The target is the ferrous iron transporter FeoA-like domain-containing protein from Erysipelotrichaceae.

Target sequence: MRLKDVPLSSTVKVVSIDLNEDTKRRLQSLGMLPGTPLQVLHRKKSGTMVISLRSNRFAIGSKMSAGIEVDHV

Starting nanobody, numbered sequentially along the chain: QVQLQESGGGLVQAGGSLRLSCAASGGTSSIYTMAWFRQAPGKAREFAAGILWRSGSTDYEDSVKGRFTISRDNAKNTMYLQMNSLKPEDTAVYYCAAGRLDLEIIPLSDNLYDYWGKGTQVTVSS

Predicted structure:
Amino acid sequence: MRLKDVPLSSTVKVVSIDLNEDTKRRLQSLGMLPGTPLQVLHRKKSGTMVISLRSNRFAIGSKMSAGIEVDHV
Amino acid sequence: QVQLQESGGGLVQAGGSLRLSCAASGGTSSIYTMAWFRQAPGKAREFAAGILWRSGSTDYEDSVKGRFTISRDNAKNTMYLQMNSLKPEDTAVYYCAAGRLDLEIIPLSDNLYDYWGKGTQVTVSS
Repeated sequence: MRLKDVPLSSTVKVVSIDLNEDTKRRLQSLGMLPGTPLQVLHRKKSGTMVISLRSNRFAIGSKMSAGIEVDHV
Repeated sequence: QVQLQESGGGLVQAGGSLRLSCAASGGTSSIYTMAWFRQAPGKAREFAAGILWRSGSTDYEDSVKGRFTISRDNAKNTMYLQMNSLKPEDTAVYYCAAGRLDLEIIPLSDNLYDYWGKGTQVTVSS
């Protein structure tokens, strides 16, 4: 399932990153690695979502969240 | 190396407007994200608004959305915060922050920003 489709307040685990190699590498350096949990904290009307990863919060756009494969914990 | 200077703070009555500016200088080619944080008396510093420098995409804290508008002027390396319909709850020191994270994401946590201004006081009287 894609991160963009994850319900609010859900915790999921990272499966893979289907984005260009530079973006993937940088996301991995933030701790977005296979098996790493992340939580969807908020979803905005624009399609932007706020996530928590390793206790840090990020606002990410729908293009990026569409490229991140996740699964239920 | 990167230096950030805020300006435009002051005292304003509730319902009023202010425009904050943040001028960036030094090695600004390394900046990918800029944001305004604010710290009310006795509270933690919190995200208010952010902008991706390349794409211009923005994000706002819910409490300011619709009232605040963040923008940039690439030619002047300057970020702005237009604050309208100000409330006493908006009283805080406003900080300009810049980050080197080369991603199309906006960090909402202050520890992910690399450079900070000294802050500018905004006071909204009732």

All structures and effects on binding described here are computed rather than measured.

The first mutant is p.Ile106Ala + p.Pro107Asp, in the binder's CDR3 loop. Ile106 forms a backbone-to-backbone hydrogen bond with target Ala59, while Pro107 grazes Arg57 and Phe58 on the same target strand. The mutant is predicted to bind far worse than the starting design, and neither swap is kept. No reliable binding pose emerges. Alanine could still make the backbone bond, so the cause may be a change in loop shape when a branched side chain and a rigid ring are removed together.

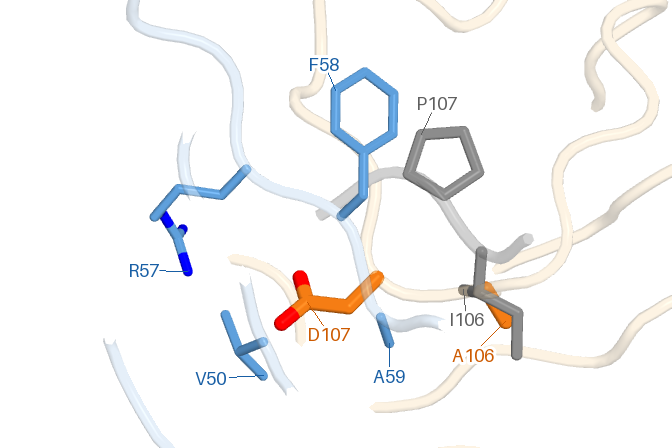
The swaps p.Ile106Ala + p.Pro107Asp are overlaid on the earlier pose, with old side chains gray, new ones orange, and target Val50, Arg57, Phe58 and Ala59 blue. The close-ups each come from a single predicted structure, whose polar contacts are dashed; the text counts only contacts that most of the models share.

In p.Asp59Val + p.Pro107Tyr, the same proline changes along with CDR2 residue Asp59, which forms a salt bridge with target Lys44 and rests against target Ala59. Predicted binding is stronger, making this the best design so far. Val59 keeps the Ala59 contact without the salt bridge, Tyr107 lies against target Phe58, and binder Leu101 now reaches target Arg26. The added packing may outweigh the lost charge pair, though neither swap can be credited alone.

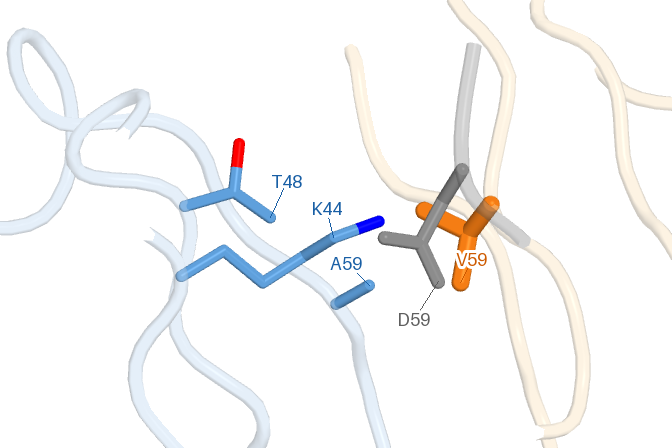
The swap p.Asp59Val is shown beside target Lys44, Thr48 and Ala59.

On this background, p.Ser109Asp replaces a CDR3 serine that touches target Asn56 and hydrogen-bonds to the backbone of target Arg57. The swap is favored by the calculation and carried forward. Asp109 preserves the hydrogen bond, packs against Arg57 and forms a salt bridge with it. A short acidic side chain probably suits this position because it can engage both the arginine's backbone and its positive charge.

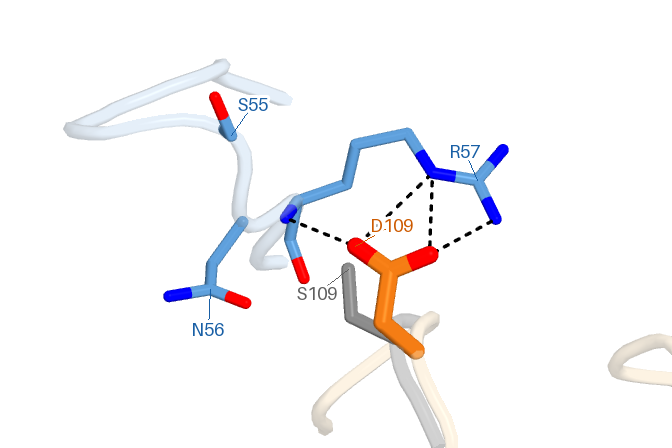
The swap p.Ser109Asp appears with target Ser55, Asn56 and Arg57.

The mutant p.Trp53Ile + p.Tyr107Pro alters a CDR2 tryptophan with no lasting target contact and restores proline where tyrosine meets target Phe58. It is expected to be a stronger binder, and both swaps are kept. Ile53 also lacks a stable contact. Pro107 lies against Phe58, now joined by binder Leu108, while binder Leu101 loses its contact with target Arg26. Proline may steady the loop, but an indirect effect from position 53 is also possible.

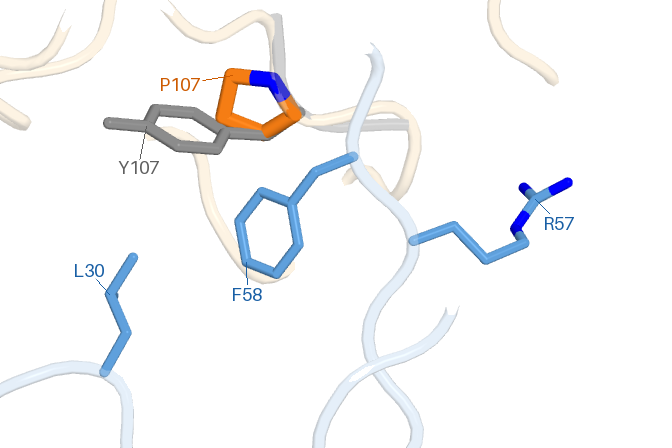
Target Leu30, Arg57 and Phe58 are drawn around p.Tyr107Pro.

Next, p.Thr33Gln + p.Val59Gln + p.Glu104Asp changes each of the binder's three CDRs. Thr33 has no persistent partner, Val59 rests on target Ala59, and Glu104 brushes target Met64. The mutant is predicted to bind better and becomes the best design so far. Gln33 gains no steady partner, Gln59 stays against Ala59, and Asp104 lightly touches target Gly61 and Met64. A salt bridge between binder Asp62 and target Lys44 disappears. These contacts do not explain the gain.

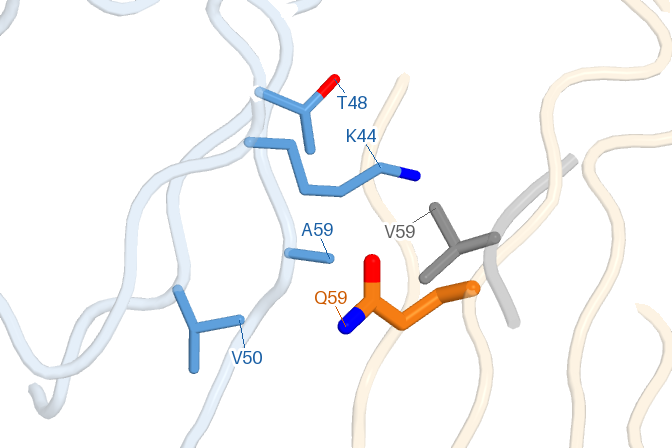
The swap p.Val59Gln is shown with target Lys44, Thr48, Val50 and Ala59.

The mutant p.Ile105Arg + p.Leu108Asn + p.Asp109Pro returns to CDR3. Ile105 sits against target Phe58, Ile60 and Met64. Leu108 contacts target Val50, Arg57 and Phe58 and pairs its backbone with that of Arg57, the salt-bridge partner of Asp109. Predicted binding is much weaker, and the swaps are dropped. The complex cannot be placed with confidence. Plausibly, charged and polar groups fit poorly on the nonpolar patch, while proline removes both a negative charge and a backbone NH, but their separate effects are unknown.

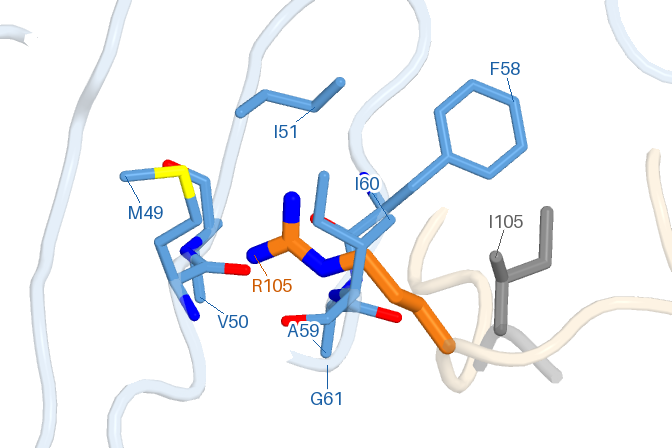
The swap p.Ile105Arg is overlaid on the earlier pose near target Val50, Phe58, Ala59 and Ile60.

In p.Pro107Glu + p.Leu112Gln, both original CDR3 residues touch target Phe58, and Leu112 also meets target Asn56. The calculation strongly disfavors the pair. Glu107 still contacts Phe58, but Gln112 retains only Asn56, and binder Asn111 loses its hydrogen bond to that residue. The binder regains the Asp62 salt bridge to target Lys44, and its Leu108 touches target Ala59. These gains apparently cannot offset the lost bond and the more polar surroundings of the aromatic ring.

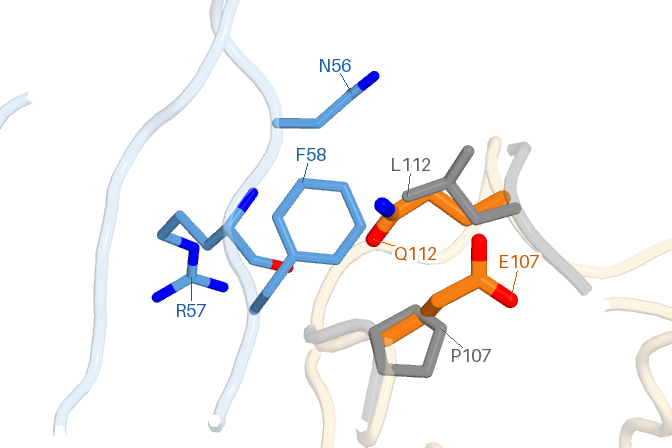
The swaps p.Pro107Glu + p.Leu112Gln appear beside target Asn56, Arg57 and Phe58.

The CDR2 mutant p.Thr58Asp + p.Gln59Leu replaces a threonine whose backbone hydrogen-bonds to target Lys44 and a glutamine that leans on target Ala59. Predicted binding is about the same, so the best design so far stands. Asp58 has no steady contact, and Leu59 lies against Lys44. Binder Lys65 comes close to that like-charged target lysine, while binder Leu108 picks up target Ala59. Small gains and losses may cancel here.

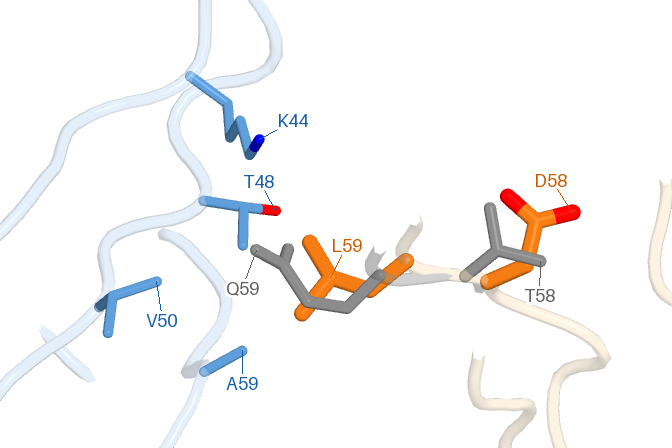
Target Lys44, Thr48, Val50 and Ala59 are drawn with p.Thr58Asp + p.Gln59Leu.

With p.Ile106Val + p.Leu108Phe, the swaps fall on CDR3 residues that pair with the target's backbone, Ile106 at Ala59 and Leu108 at Arg57. The leucine also fits against target Val50, Arg57 and Phe58. This mutant is expected to be a much weaker binder. It adopts a different pose without those backbone bonds, in which Val106 only skims Phe58 and Phe108 meets target Arg26 and Phe58. The larger ring may not fit the leucine's site, although the valine could contribute.

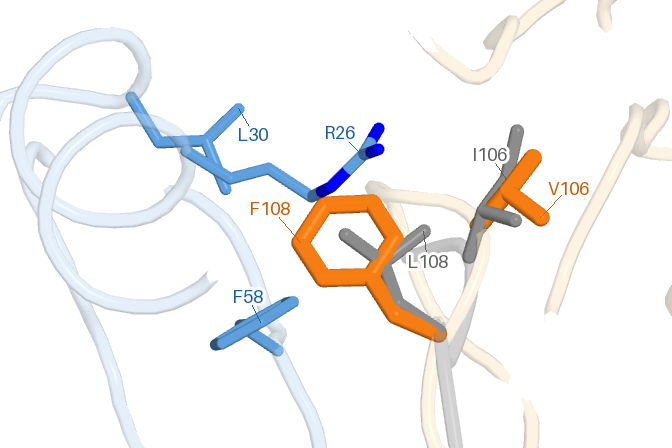
The swaps p.Ile106Val + p.Leu108Phe are shown with target Arg26, Leu30 and Phe58, the old binder overlaid on the new pose.

The mutant p.Leu103Tyr + p.Ile105Val enlarges one CDR3 side chain and trims another. Leu103 nestles against Thr23, Arg26 and Leu27 on a target helix, and Ile105 against target Phe58, Ile60 and Met64. It is predicted to bind far worse. Val105 keeps the same partners, but Tyr103 contacts target Leu19, Asn20, Thr23 and Met64 and hydrogen-bonds to the Asn20 backbone. Binder Leu101 and Asp102 lose their packing against the helix, although binder Leu112 and Asp114 gain contacts there. The bulky tyrosine may be forcing a poorer arrangement of the loop.

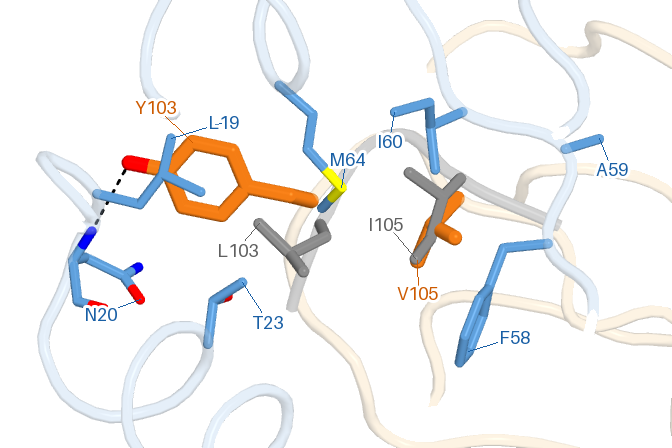
The swaps p.Leu103Tyr + p.Ile105Val appear with target Leu19, Asn20, Thr23, Phe58, Ile60 and Met64, the old binder overlaid on the new pose.

In p.Leu103Met + p.Ile105Met, the same helix-facing leucine and nearby isoleucine become flexible, unbranched residues. Predicted binding is weaker than for the best design so far. Met103 keeps target Arg26 and Leu27 but loses Thr23, and Met105 keeps target Phe58 and Ile60 while trading Met64 for Leu27. The hydrogen bond from binder Asn111 to target Asn56 also goes. Since both replacements are nonpolar, shape seems to matter as well as hydrophobicity.

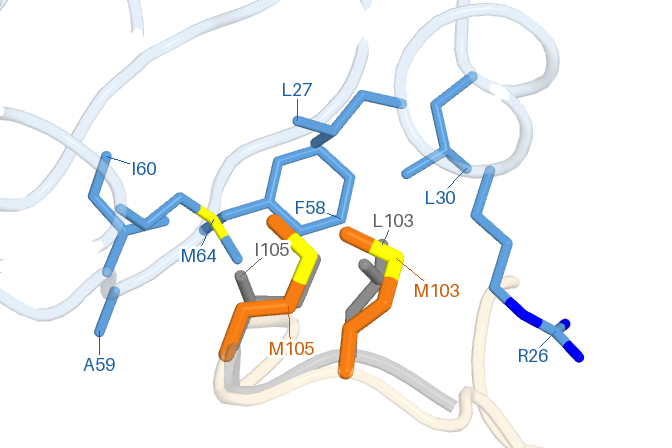
Target Arg26, Leu27, Phe58, Ile60 and Met64 are drawn around p.Leu103Met + p.Ile105Met.

The single swap p.Leu108Phe again replaces the leucine lying on target Val50, Arg57 and Phe58, this time with binder Ile106 intact. It is strongly disfavored by the calculation. Phe108 retains Val50, Arg57 and the backbone pairing but loses Phe58. In the binder, Pro107 and Asp109 lose packing and Asn111 loses its hydrogen bond, while Gln59 gains one to target Lys44. Phenylalanine alone is thus enough for a large predicted loss, probably because its bulk unsettles the neighboring residues.

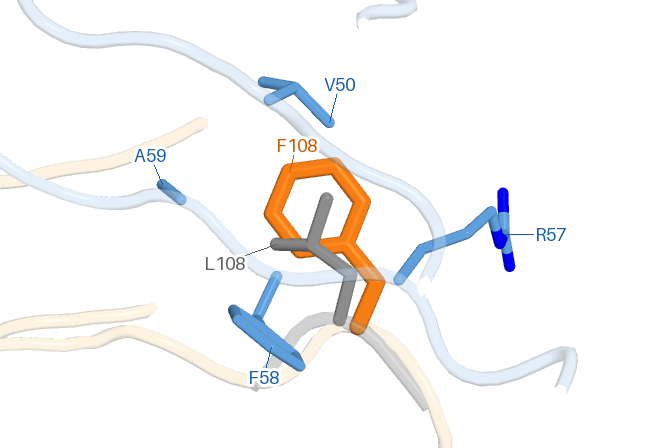
The swap p.Leu108Phe is shown against target Val50, Arg57, Phe58 and Ala59.

The swap p.Leu103Asp puts a short acid where leucine meets target Thr23, Arg26 and Leu27. The result is expected to be a far weaker binder. The pose shifts and Asp103 finds no stable partner, while binder Leu101, Asp102 and Pro107 lose their packing against target Leu30, Arg26 and Phe58, respectively. Despite the nearby arginine, this site appears to need nonpolar surface, and a carboxylate is costly to remove from water.

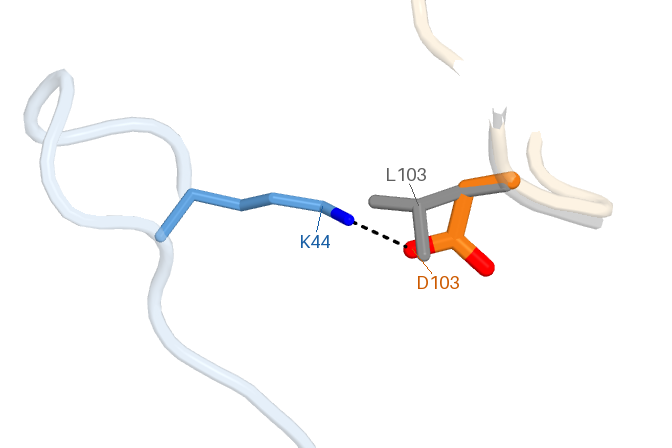
The swap p.Leu103Asp is drawn with target Lys44, the old binder overlaid on the new pose.

In the CDR3 mutant p.Asp102Gly + p.Ile106Thr, the outgoing aspartate holds target Arg26 through a salt bridge, packing and a backbone hydrogen bond. The isoleucine bonds to the backbone of target Ala59. Predicted binding is essentially unchanged, and the swaps are not adopted. Gly102 scarcely reaches Arg26, Thr106 preserves the backbone bond, and binder Gln59 gains a hydrogen bond to target Lys44. The salt bridge may be worth little, or the other changes may compensate for it.

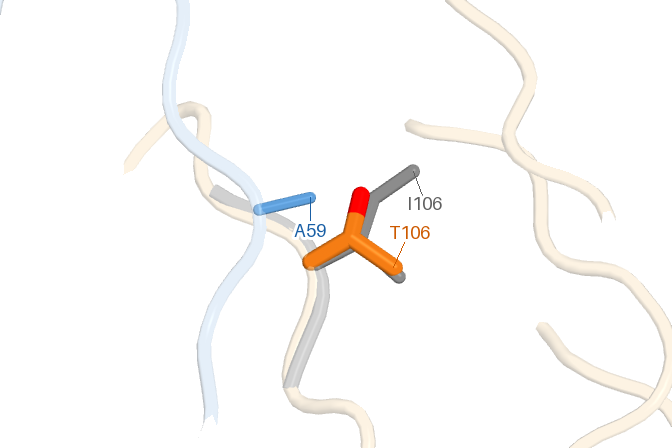
The swap p.Ile106Thr appears beside target Ala59.

With p.Leu103Arg, a long, positive side chain replaces the leucine on target Thr23, Arg26 and Leu27. The mutant is predicted to bind worse. Arg103 makes no lasting contact, binder Ile105 loses target Ile60, and binder Pro107 loses target Phe58. Repulsion from Arg26 may contribute, but aspartate is also disfavored here, so lost nonpolar packing is the likelier common cause.

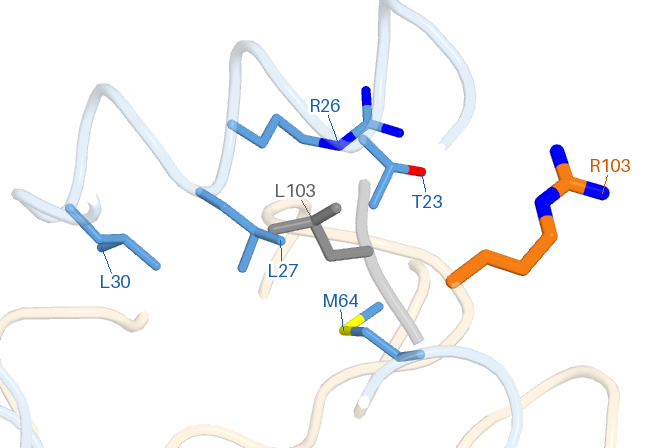
Target Thr23, Arg26, Leu27, Leu30 and Met64 are shown with p.Leu103Arg.

The swap p.Leu108Arg makes the same exchange at the leucine that covers target Val50, Arg57 and Phe58 and hydrogen-bonds to Arg57 through its backbone. Predicted binding is far weaker. No dependable pose is found, so the new contacts are unknown. Arginine is probably too long and polar for a site that also disfavors phenylalanine, and it would bring a like charge near Arg57.

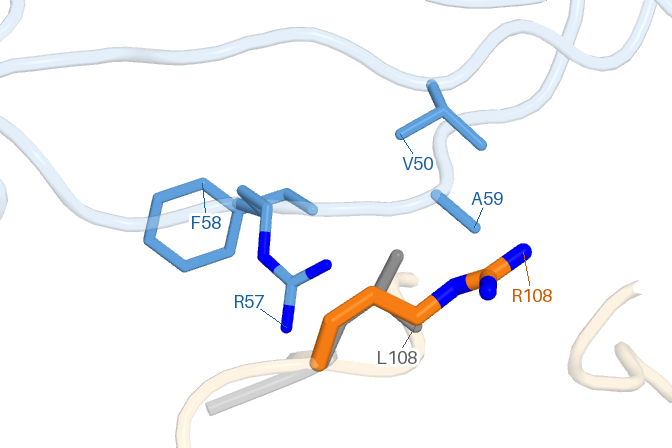
The swap p.Leu108Arg is overlaid on the earlier pose beside target Val50, Arg57, Phe58 and Ala59.

The best design overall is the fifth mutant, which differs from the start by p.Thr33Gln + p.Trp53Ile + p.Asp59Gln + p.Glu104Asp + p.Ser109Asp. It is predicted to bind far better than the starting nanobody, and its interface is modelled with confidence.

Final sequence: QVQLQESGGGLVQAGGSLRLSCAASGGTSSIYQMAWFRQAPGKAREFAAGILIRSGSTQYEDSVKGRFTISRDNAKNTMYLQMNSLKPEDTAVYYCAAGRLDLDIIPLDDNLYDYWGKGTQVTVSS

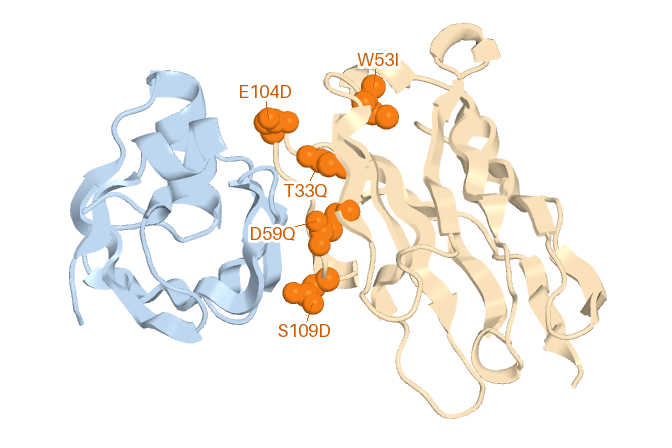
The final complex shows the target in pale blue and the binder in pale orange, with side chains that differ from the start as orange spheres.

Against this target, the predictions favor a CDR3 that pairs with a strand and covers the nonpolar surface beside it. Binder positions 106 and 108 supply backbone bonds to target Ala59 and Arg57. Medium-sized, branched, nonpolar side chains provide the main packing: binder Leu103 against target Thr23, Arg26 and Leu27, Ile105 against target Phe58, Ile60 and Met64, and Leu108 against target Val50, Arg57 and Phe58. Binder Pro107 and Leu112 add further cover over Phe58. An aspartate at binder position 109, facing target Arg57, is the only predicted gain traced to a single swap.

Binder positions 58, 59 and 102 appear more tolerant, as does position 106 toward threonine, though this evidence comes from combined swaps. The predictions argue against either charge at position 103 and against phenylalanine or arginine at position 108. Less directly, they also disfavor reshaping the side chains at 103 and 105 or placing polar ones around target Phe58.